Biochemist: The target is a Fido domain-containing protein from Agaricomycetidae: MAAHAPRLARLFSPTFARAINAQIVYPATSQVINPNELEFALAKPLHKAHYQLESSAADLAASLSYGIIKGHPFLDGNKRTAFFLANEYVRAQGLPGLADGGKVGCP

The starting nanobody is: QVQLQESGGGLVQPGGSLRLSCAASGSTSSIVQMGWYRQAPGKQRELVAAINRGGSTDYADSVKGRFTISRDNAKNTVYLQMNSLKPEDTAVYYCTAILSTDWQLYWGQGTQVTVSS

In silico complex, binder last:
């Protein structure tokens, strides 16, 4: 198996997304009202990363956020949760580049 | 872990139709979505269609309006109805599934679809 797929799966699981939504809607209780749509949205970047190498991290993150907003998997906080997850996806794609962390002004 | 078995591929003339089937066995309760990919000779694989447990679908732009993915929830079987076939649809078609337990793609062995005069 490719080393990237397990890392992506652990970062953007339904469990992680539910935890984020719980923090976002606190003190209200987080509720997943459509778990199938949550799972569908979380799969979108996995598909794109697997086949479309020219897609940017931003493009993949946008597909994730769109899927959560459209699928409305949570009772509340869908837009805020989608935005948070999309930002975390972009950051996760950039973290392996810390070996280039001093690459300021790269030609 | 899941096993996926495709069937229904073959040779068809342009404008014709085929229906692909894929049966899943093993840890099927963990399947969160199933789908179809295709790979033409010398090209990268591409997602053709996907369907989740609730019946929501997604399609590649190149097949919208011509292909329909569906599933039989009771049988853990997914279908791809392919209409108005074109030579550029010629490819090996792979059934796929994503499992909730590890969030990885699982693949069938593939079935050949050839659209030619």
């Amino acid at each position: 198996m490719a080393a990237h797929a397990p890392r992506l799966a652990r970062l953007f699981s339904p469990t992680f997304a539910r935890a984020i939504n719980a923090q976002i809607v606190y003190p209200a209780t987080s509720q997943v009202i459509n778990p199938n749509e949550l799972e569908f949205a979380l799969a979108k970047p996995l598909h794109k990363a697997h086949y479309q190498l020219e897609s940017s991290a931003a493009d993949l993150a946008a597909s994730l956020s769109y899927g959560i907003i459209k699928g409305h998997p949570f009772l509340d906080g869908n837009k805020r949760t989608a935005f948070f997850l999309a930002n975390e996806y972009v950051r996760a794609q950039g973290l392996p580049g810390l070996a280039d962390g001093g690459k300021v002004g790269c030609p | 872990q899941v096993q996926l078995q495709e069937s229904g591929g073959g040779l068809v003339q342009p404008g014709g139709s085929l229906r692909l089937s894929c049966a899943a066995s093993g840890s099927t309760s963990s399947i969160v979505q199933m789908g179809w990919y295709r790979q033409a000779p010398g090209k990268q694989r591409e997602l053709v269609a996907a369907i989740n447990r609730g019946g929501s679908t997604d399609y590649a732009d190149s097949v919208k309006g011509r292909f329909t993915i569906s599933r039989d929830n009771a049988k853990n079987t997914v279908y791809l109805q392919m209409n108005s076939l074109k030579p550029e649809d010629t490819a090996v078609y792979y059934c796929t599934a994503i499992l909730s337990t590890d969030w990885q793609l699982y693949w069938g062995q593939g079935t050949q679809v050839t659209v030619s005069s």

How does it sit?

Structural biologist: Every structure and binding change here is a computational prediction, not an observation. Numbering is sequential, not an antibody scheme. The binder's CDR2 gathers around target Phe40, with polar links to Asn36, Glu37, Glu39 and Lys44. CDR1 and the framework meet target His47, while CDR3 reaches from Ala9 and Pro14 to Leu46 and His50.

Biochemist: Binder Ile51 in CDR2 grazes target Phe40, and Trp103 in CDR3 lies against Ala9, Pro14, Glu39 and Leu42. What does Ile51Arg+Trp103Ile do to complex formation?

Structural biologist: It is predicted to be strongly disfavoured, so the parent sequence, our best so far, stays. No reliable pose emerges. Losing the aromatic ring or adding a charge could be responsible.

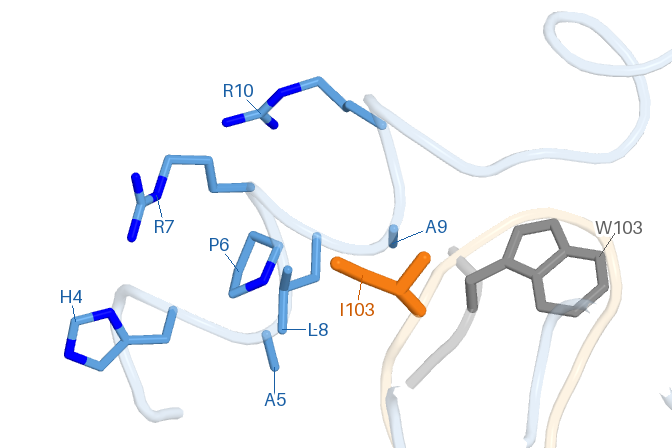
Trp103Ile overlaid on the parent pose, with the old side chain gray, the new one orange and target residues, including Pro6, Ala9 and Arg10, blue. The close-ups each come from a single predicted structure, whose polar contacts are dashed; only those that persist from model to model count as bonds in the text.

Biochemist: Gly54 in CDR2 just brushes target Asn36. Does Gly54Ser favour or disfavour binding?

Structural biologist: Neither, in the prediction, and it is not kept. Serine hydrogen-bonds to target Glu37, perhaps gaining little over bonding with water.

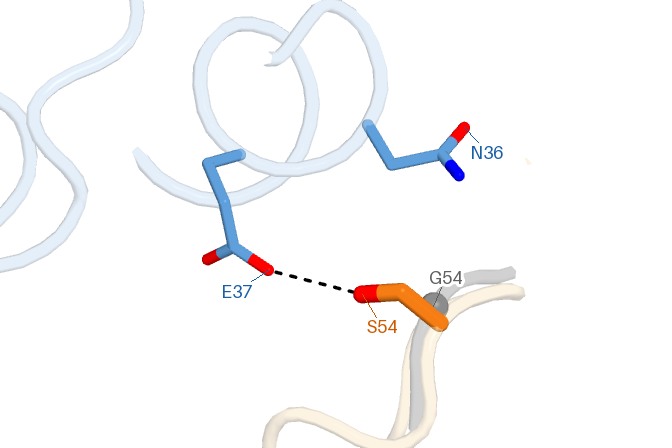
Gly54Ser beside target Asn36 and Glu37.

Biochemist: Leu105 in CDR3 rests on target His50. With Gly54Ser+Leu105Ile, is binding increased, decreased or unchanged?

Structural biologist: Predicted binding is increased, and both replacements carry forward. Ser54 now bonds to target Asn36, Ile105 touches Leu46 as well as His50, and binder Gln33 gains packing against His47. Since serine alone is neutral, the isoleucine's nonpolar fit, or the pairing, probably matters.

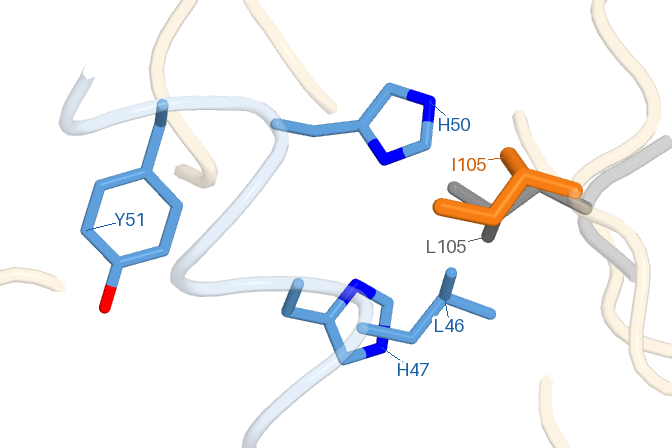
Leu105Ile with target Leu46, His47, His50 and Tyr51.

Biochemist: Ser56 in CDR2 bonds to target Glu37 and touches Phe40, while binder Trp103 now covers Ala9, Arg10, Pro14, Glu39, Leu42 and Ala43. Would Ser56His+Trp103Tyr help or hurt?

Structural biologist: It is predicted to help, giving a new parent sequence. His56 keeps serine's contacts and leans on Glu37. Tyr103 settles on target Ser13 and Pro14, and binder Gln104 bonds to Pro6's backbone, though some packing on His47 goes. The smaller ring may let CDR3 seat differently.

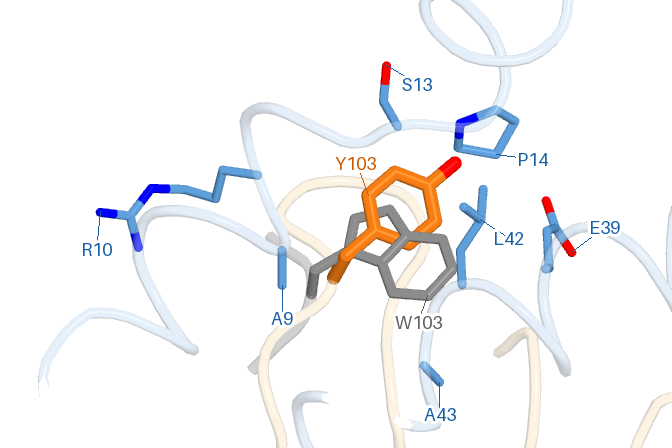
Trp103Tyr among target Ala9, Ser13, Pro14 and Glu39.

Biochemist: Binder Ser54 bonds to target Asn36, and Asp102 in CDR3 skims Arg10. Where does Ser54Val+Asp102Glu land relative to the parent sequence?

Structural biologist: Far below it in predicted binding. Val54 touches Asn36 without the hydrogen bond, Glu102 finds no steady partner, and binder Gln104 lets go of Pro6. Either loop could account for the drop.

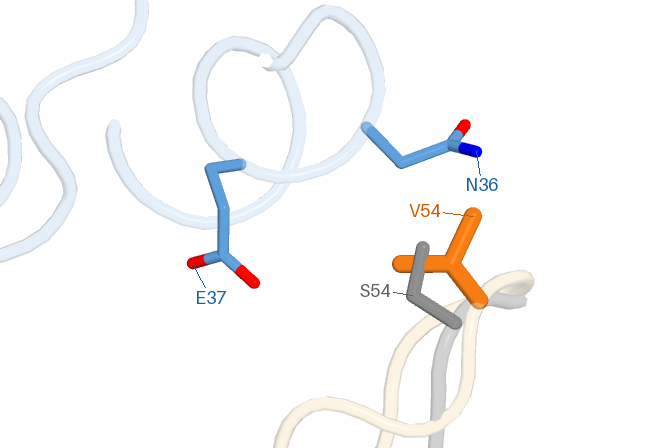
Ser54Val near target Asn36 and Glu37.

Biochemist: Ala50 in CDR2 sits against target Phe40, and binder Tyr103 against Ser13 and Pro14. Suppose Ala50Leu+Tyr103Phe were present. Would this be a poorer binder?

Structural biologist: No, it is modelled as about equally good, and the parent sequence stays. Leu50 spans target Phe40 and His47, and Phe103 moves to Ala9 and Glu39. Packing on His47 passes from framework residues to CDR3, so gains and losses may cancel.

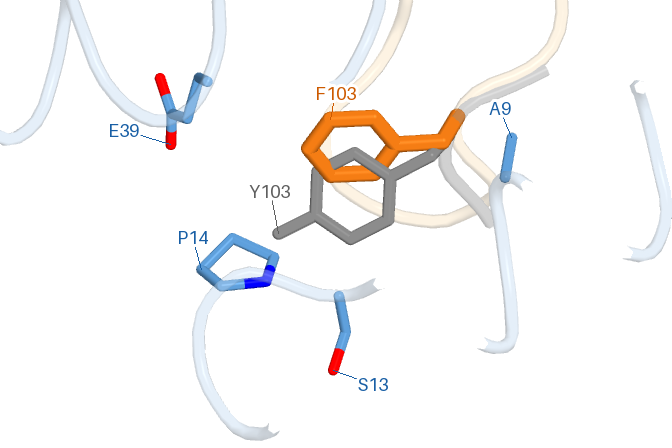
Tyr103Phe with target Ala9, Ser13, Pro14 and Glu39.

Biochemist: Binder Ile51 hardly reaches target Phe40, whereas Ser54 bonds to Asn36. What is the forecast for complex formation with Ile51Leu+Ser54Ala?

Structural biologist: It is predicted to be strongly disfavoured. Ala54 only grazes Asn36, Leu51 has no lasting target contact, and binder Val32 and Ala50 lose their packing. The missing hydroxyl may matter, or Ile51 may support the loop's shape.

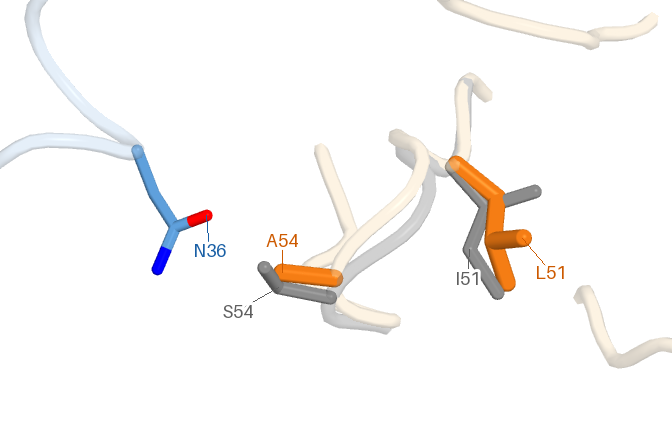
Ile51Leu+Ser54Ala near target Asn36, with the old binder overlaid on the new pose.

Biochemist: In CDR2, Ala50 and Asp58 both touch target Phe40, and Asp58 forms a salt bridge with Lys44. Does Ala50Ser+Asp58Ser favour binding or disfavour it?

Structural biologist: It greatly disfavours predicted binding, leaving no trustworthy pose. Removing the charge opposite Lys44 is a plausible cause, as is putting a polar group beside Phe40.

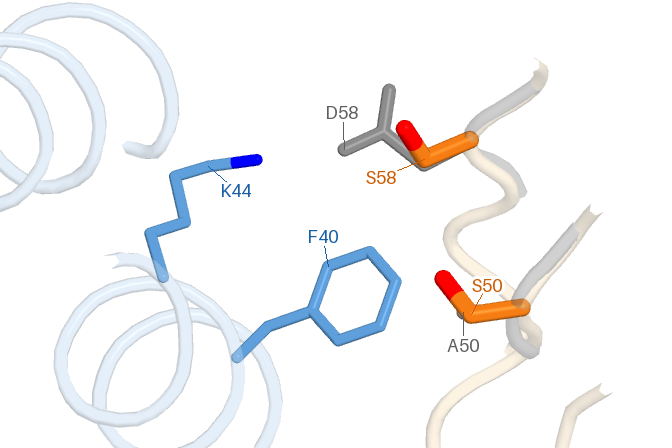
Ala50Ser+Asp58Ser overlaid on the parent pose beside target Phe40 and Lys44.

Biochemist: Binder His56 bonds to target Glu37 and presses against it and Phe40. How would you classify binding with His56Ser?

Structural biologist: Increased, by prediction, and this becomes the parent sequence. Serine keeps the hydrogen bond and the Phe40 contact, apparently fitting better with less bulk. The reversion also isolates Trp103Tyr as the source of the earlier gain.

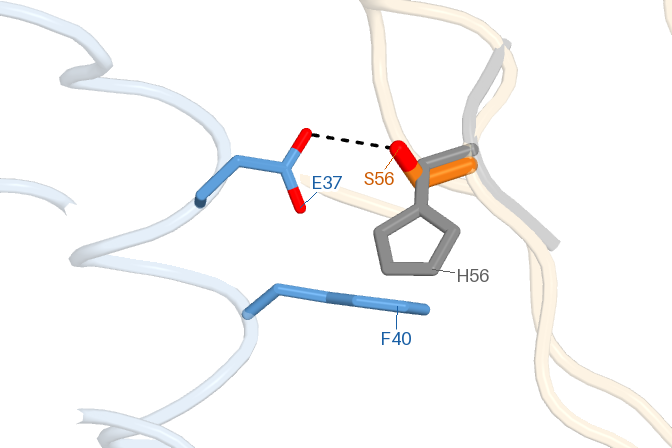
His56Ser beside target Glu37 and Phe40.

Biochemist: With binder Ser56 back against target Glu37 and Phe40, would Ser56Phe help or hurt the interaction?

Structural biologist: It is expected to hurt badly. The ring contacts target Asn36, Glu37 and Phe40 but cannot supply the hydrogen bond to Glu37. Extra packing seems a poor substitute for a small donor.

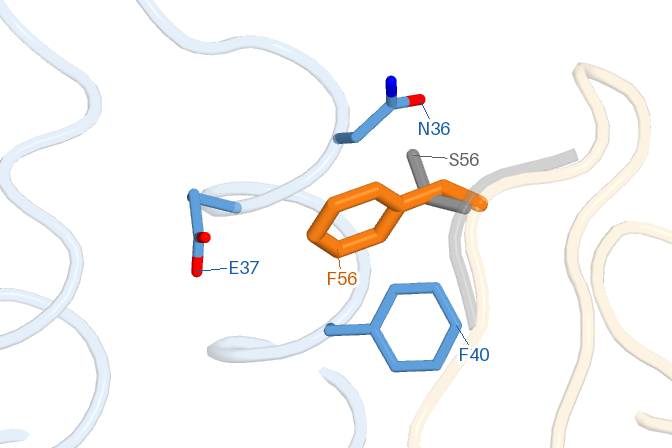
Ser56Phe with target Asn36, Glu37 and Phe40, the old binder overlaid on the new pose.

Biochemist: Thr57 in CDR2 brushes target Phe40, next to Asp58 and its bridge to Lys44. Where does Thr57Tyr+Asp58Trp land?

Structural biologist: Far below the parent sequence in computed binding, with no dependable pose. Two large rings may crowd Phe40, and tryptophan cannot form the salt bridge.

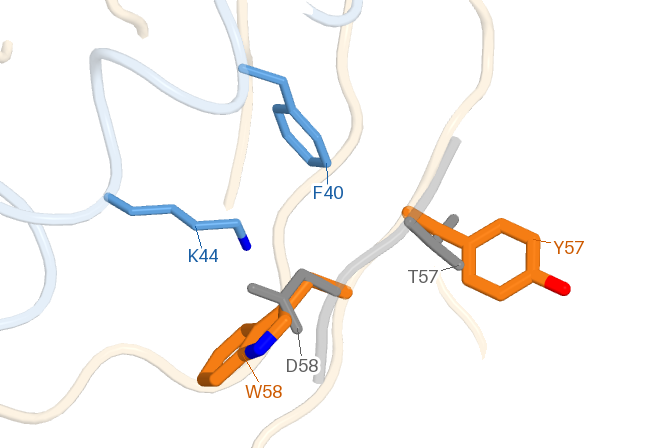
Thr57Tyr+Asp58Trp overlaid on the parent pose near target Phe40 and Lys44.

Biochemist: Arg53 in CDR2, initially paired with target Glu39, now only skims Asn36, and binder Ser56 still bonds to Glu37. Would Arg53Ala+Ser56Lys make a poorer binder?

Structural biologist: Yes, a much poorer one, as modelled. Ala53 has no stable target contact, and Lys56 lies on Asn36 and Phe40 without bonding to Glu37, despite their opposite charges. Lysine may be too long, though losing arginine could also contribute.

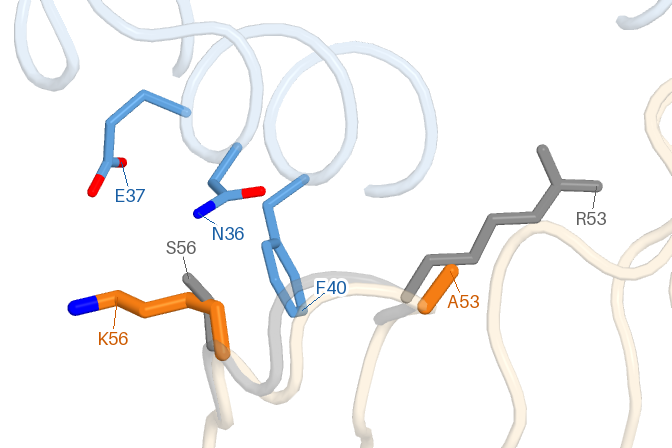
Arg53Ala+Ser56Lys with target Asn36, Glu37 and Phe40, the old binder overlaid on the new pose.

Biochemist: Return to binder Thr57, at the edge of target Phe40, and Asp58, touching Phe40 and Lys44. How does Thr57Ile+Asp58Tyr affect complex formation?

Structural biologist: It is predicted to be heavily disfavoured, and the placement is uncertain. The designs lacking Asp58 share this fate, which points to the salt bridge, although each carries a second replacement.

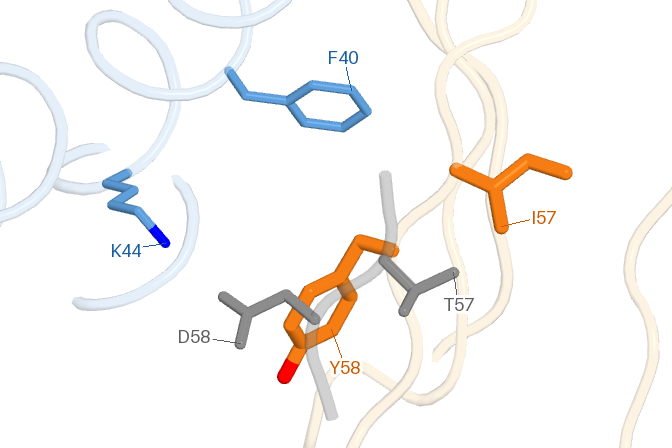
Thr57Ile+Asp58Tyr beside target Phe40 and Lys44.

Biochemist: Asn52 in CDR2 bonds to target Glu37 and the Asn36 backbone and touches Phe40, while binder Ser54 bonds to Asn36. Does Asn52His+Ser54Asp favour or disfavour binding?

Structural biologist: It sharply disfavours modelled binding, and no pose is convincing. Histidine may disrupt the hydrogen bonds, and aspartate may be repelled by Glu37.

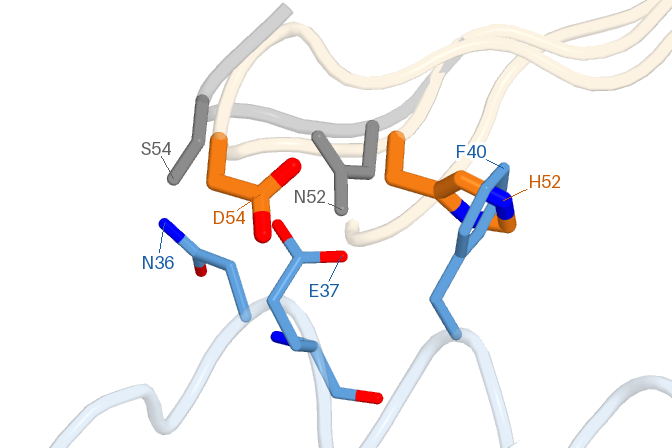
Asn52His+Ser54Asp overlaid on the parent pose by target Asn36, Glu37 and Phe40.

Biochemist: Gln33 in CDR1 bonds to target His47, binder Ser56 bonds to Glu37, and both touch Phe40. Is binding increased, decreased or unchanged by Gln33Trp+Ser56Asp?

Structural biologist: Greatly decreased, the prediction says. Without a credible pose, I can only suspect that tryptophan is too bulky or that aspartate repels Glu37.

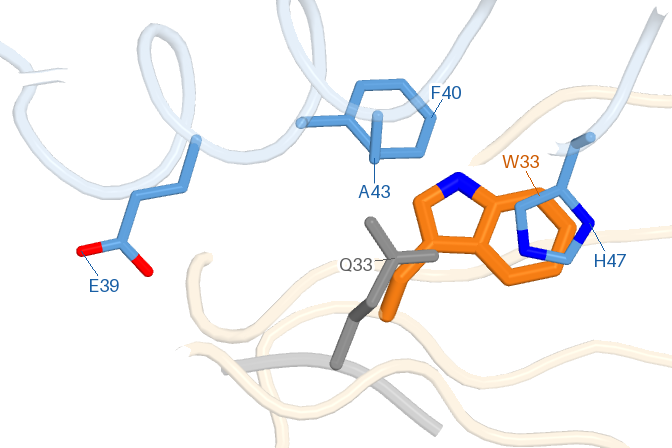
Gln33Trp with target Glu39, Phe40, Ala43 and His47.

Biochemist: Binder Gln33 spans target Phe40 and His47, and Asp102 lightly touches Arg10. Would Gln33Met+Asp102Arg help or hurt?

Structural biologist: It is predicted to hurt considerably. Met33 touches both rings but loses the hydrogen bond, and Arg102 merely grazes target Ala9. The binder shifts, exchanging several framework contacts for others. Either the lost bond or the reversed charge might drive that.

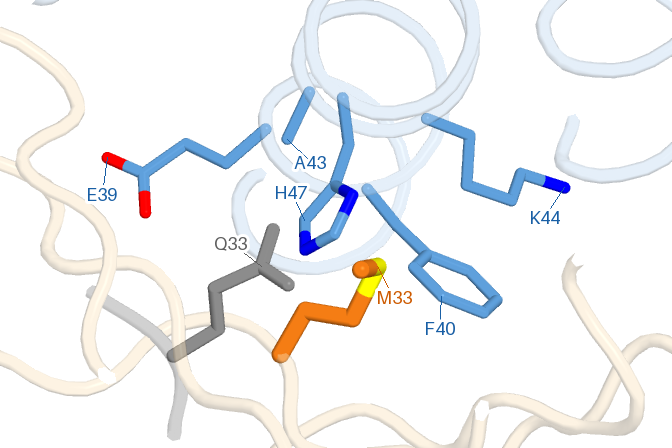
Gln33Met among target Glu39, Phe40, Ala43, Lys44 and His47.

Biochemist: Which design comes out best overall?

Structural biologist: The one carrying Gly54Ser+Trp103Tyr+Leu105Ile, with a confidently modelled interface and far better predicted binding than the start: QVQLQESGGGLVQPGGSLRLSCAASGSTSSIVQMGWYRQAPGKQRELVAAINRSGSTDYADSVKGRFTISRDNAKNTVYLQMNSLKPEDTAVYYCTAILSTDYQIYWGQGTQVTVSS

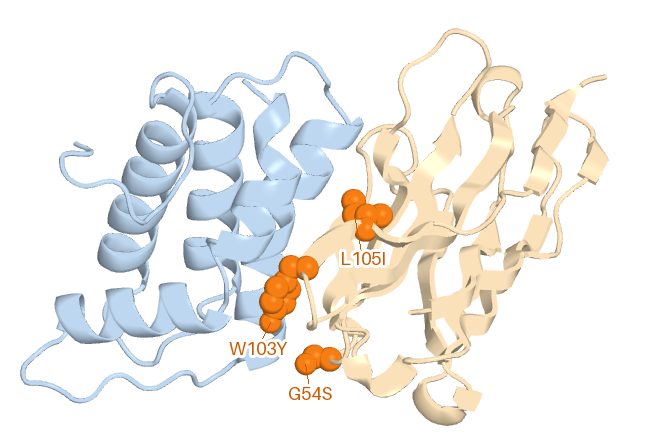
The whole final complex, with the target pale blue, the binder pale orange and side chains that differ from the start as orange spheres.

Biochemist: So what does this target want from a binder?

Structural biologist: The predictions favour compact hydrogen-bonding side chains in CDR2, namely Asn52, Ser54 and Ser56, facing target Asn36 and Glu37. They favour keeping binder Ala50 and Asp58 around target Phe40, with the acid paired to Lys44, and binder Gln33 and Tyr37 bonded to His47. In CDR3, they prefer tyrosine over tryptophan at 103, against target Pro14, and support isoleucine at 105, against Leu46. Leu50 and Phe103 together are tolerated in the binder.

The clearest thing to avoid is bulk at binder position 56, especially without the bond to Glu37. Less certainly, because the replacements come in pairs, the predictions argue against removing Asp58, disturbing Gln33 or Ile51, and placing acidic side chains near target Glu37.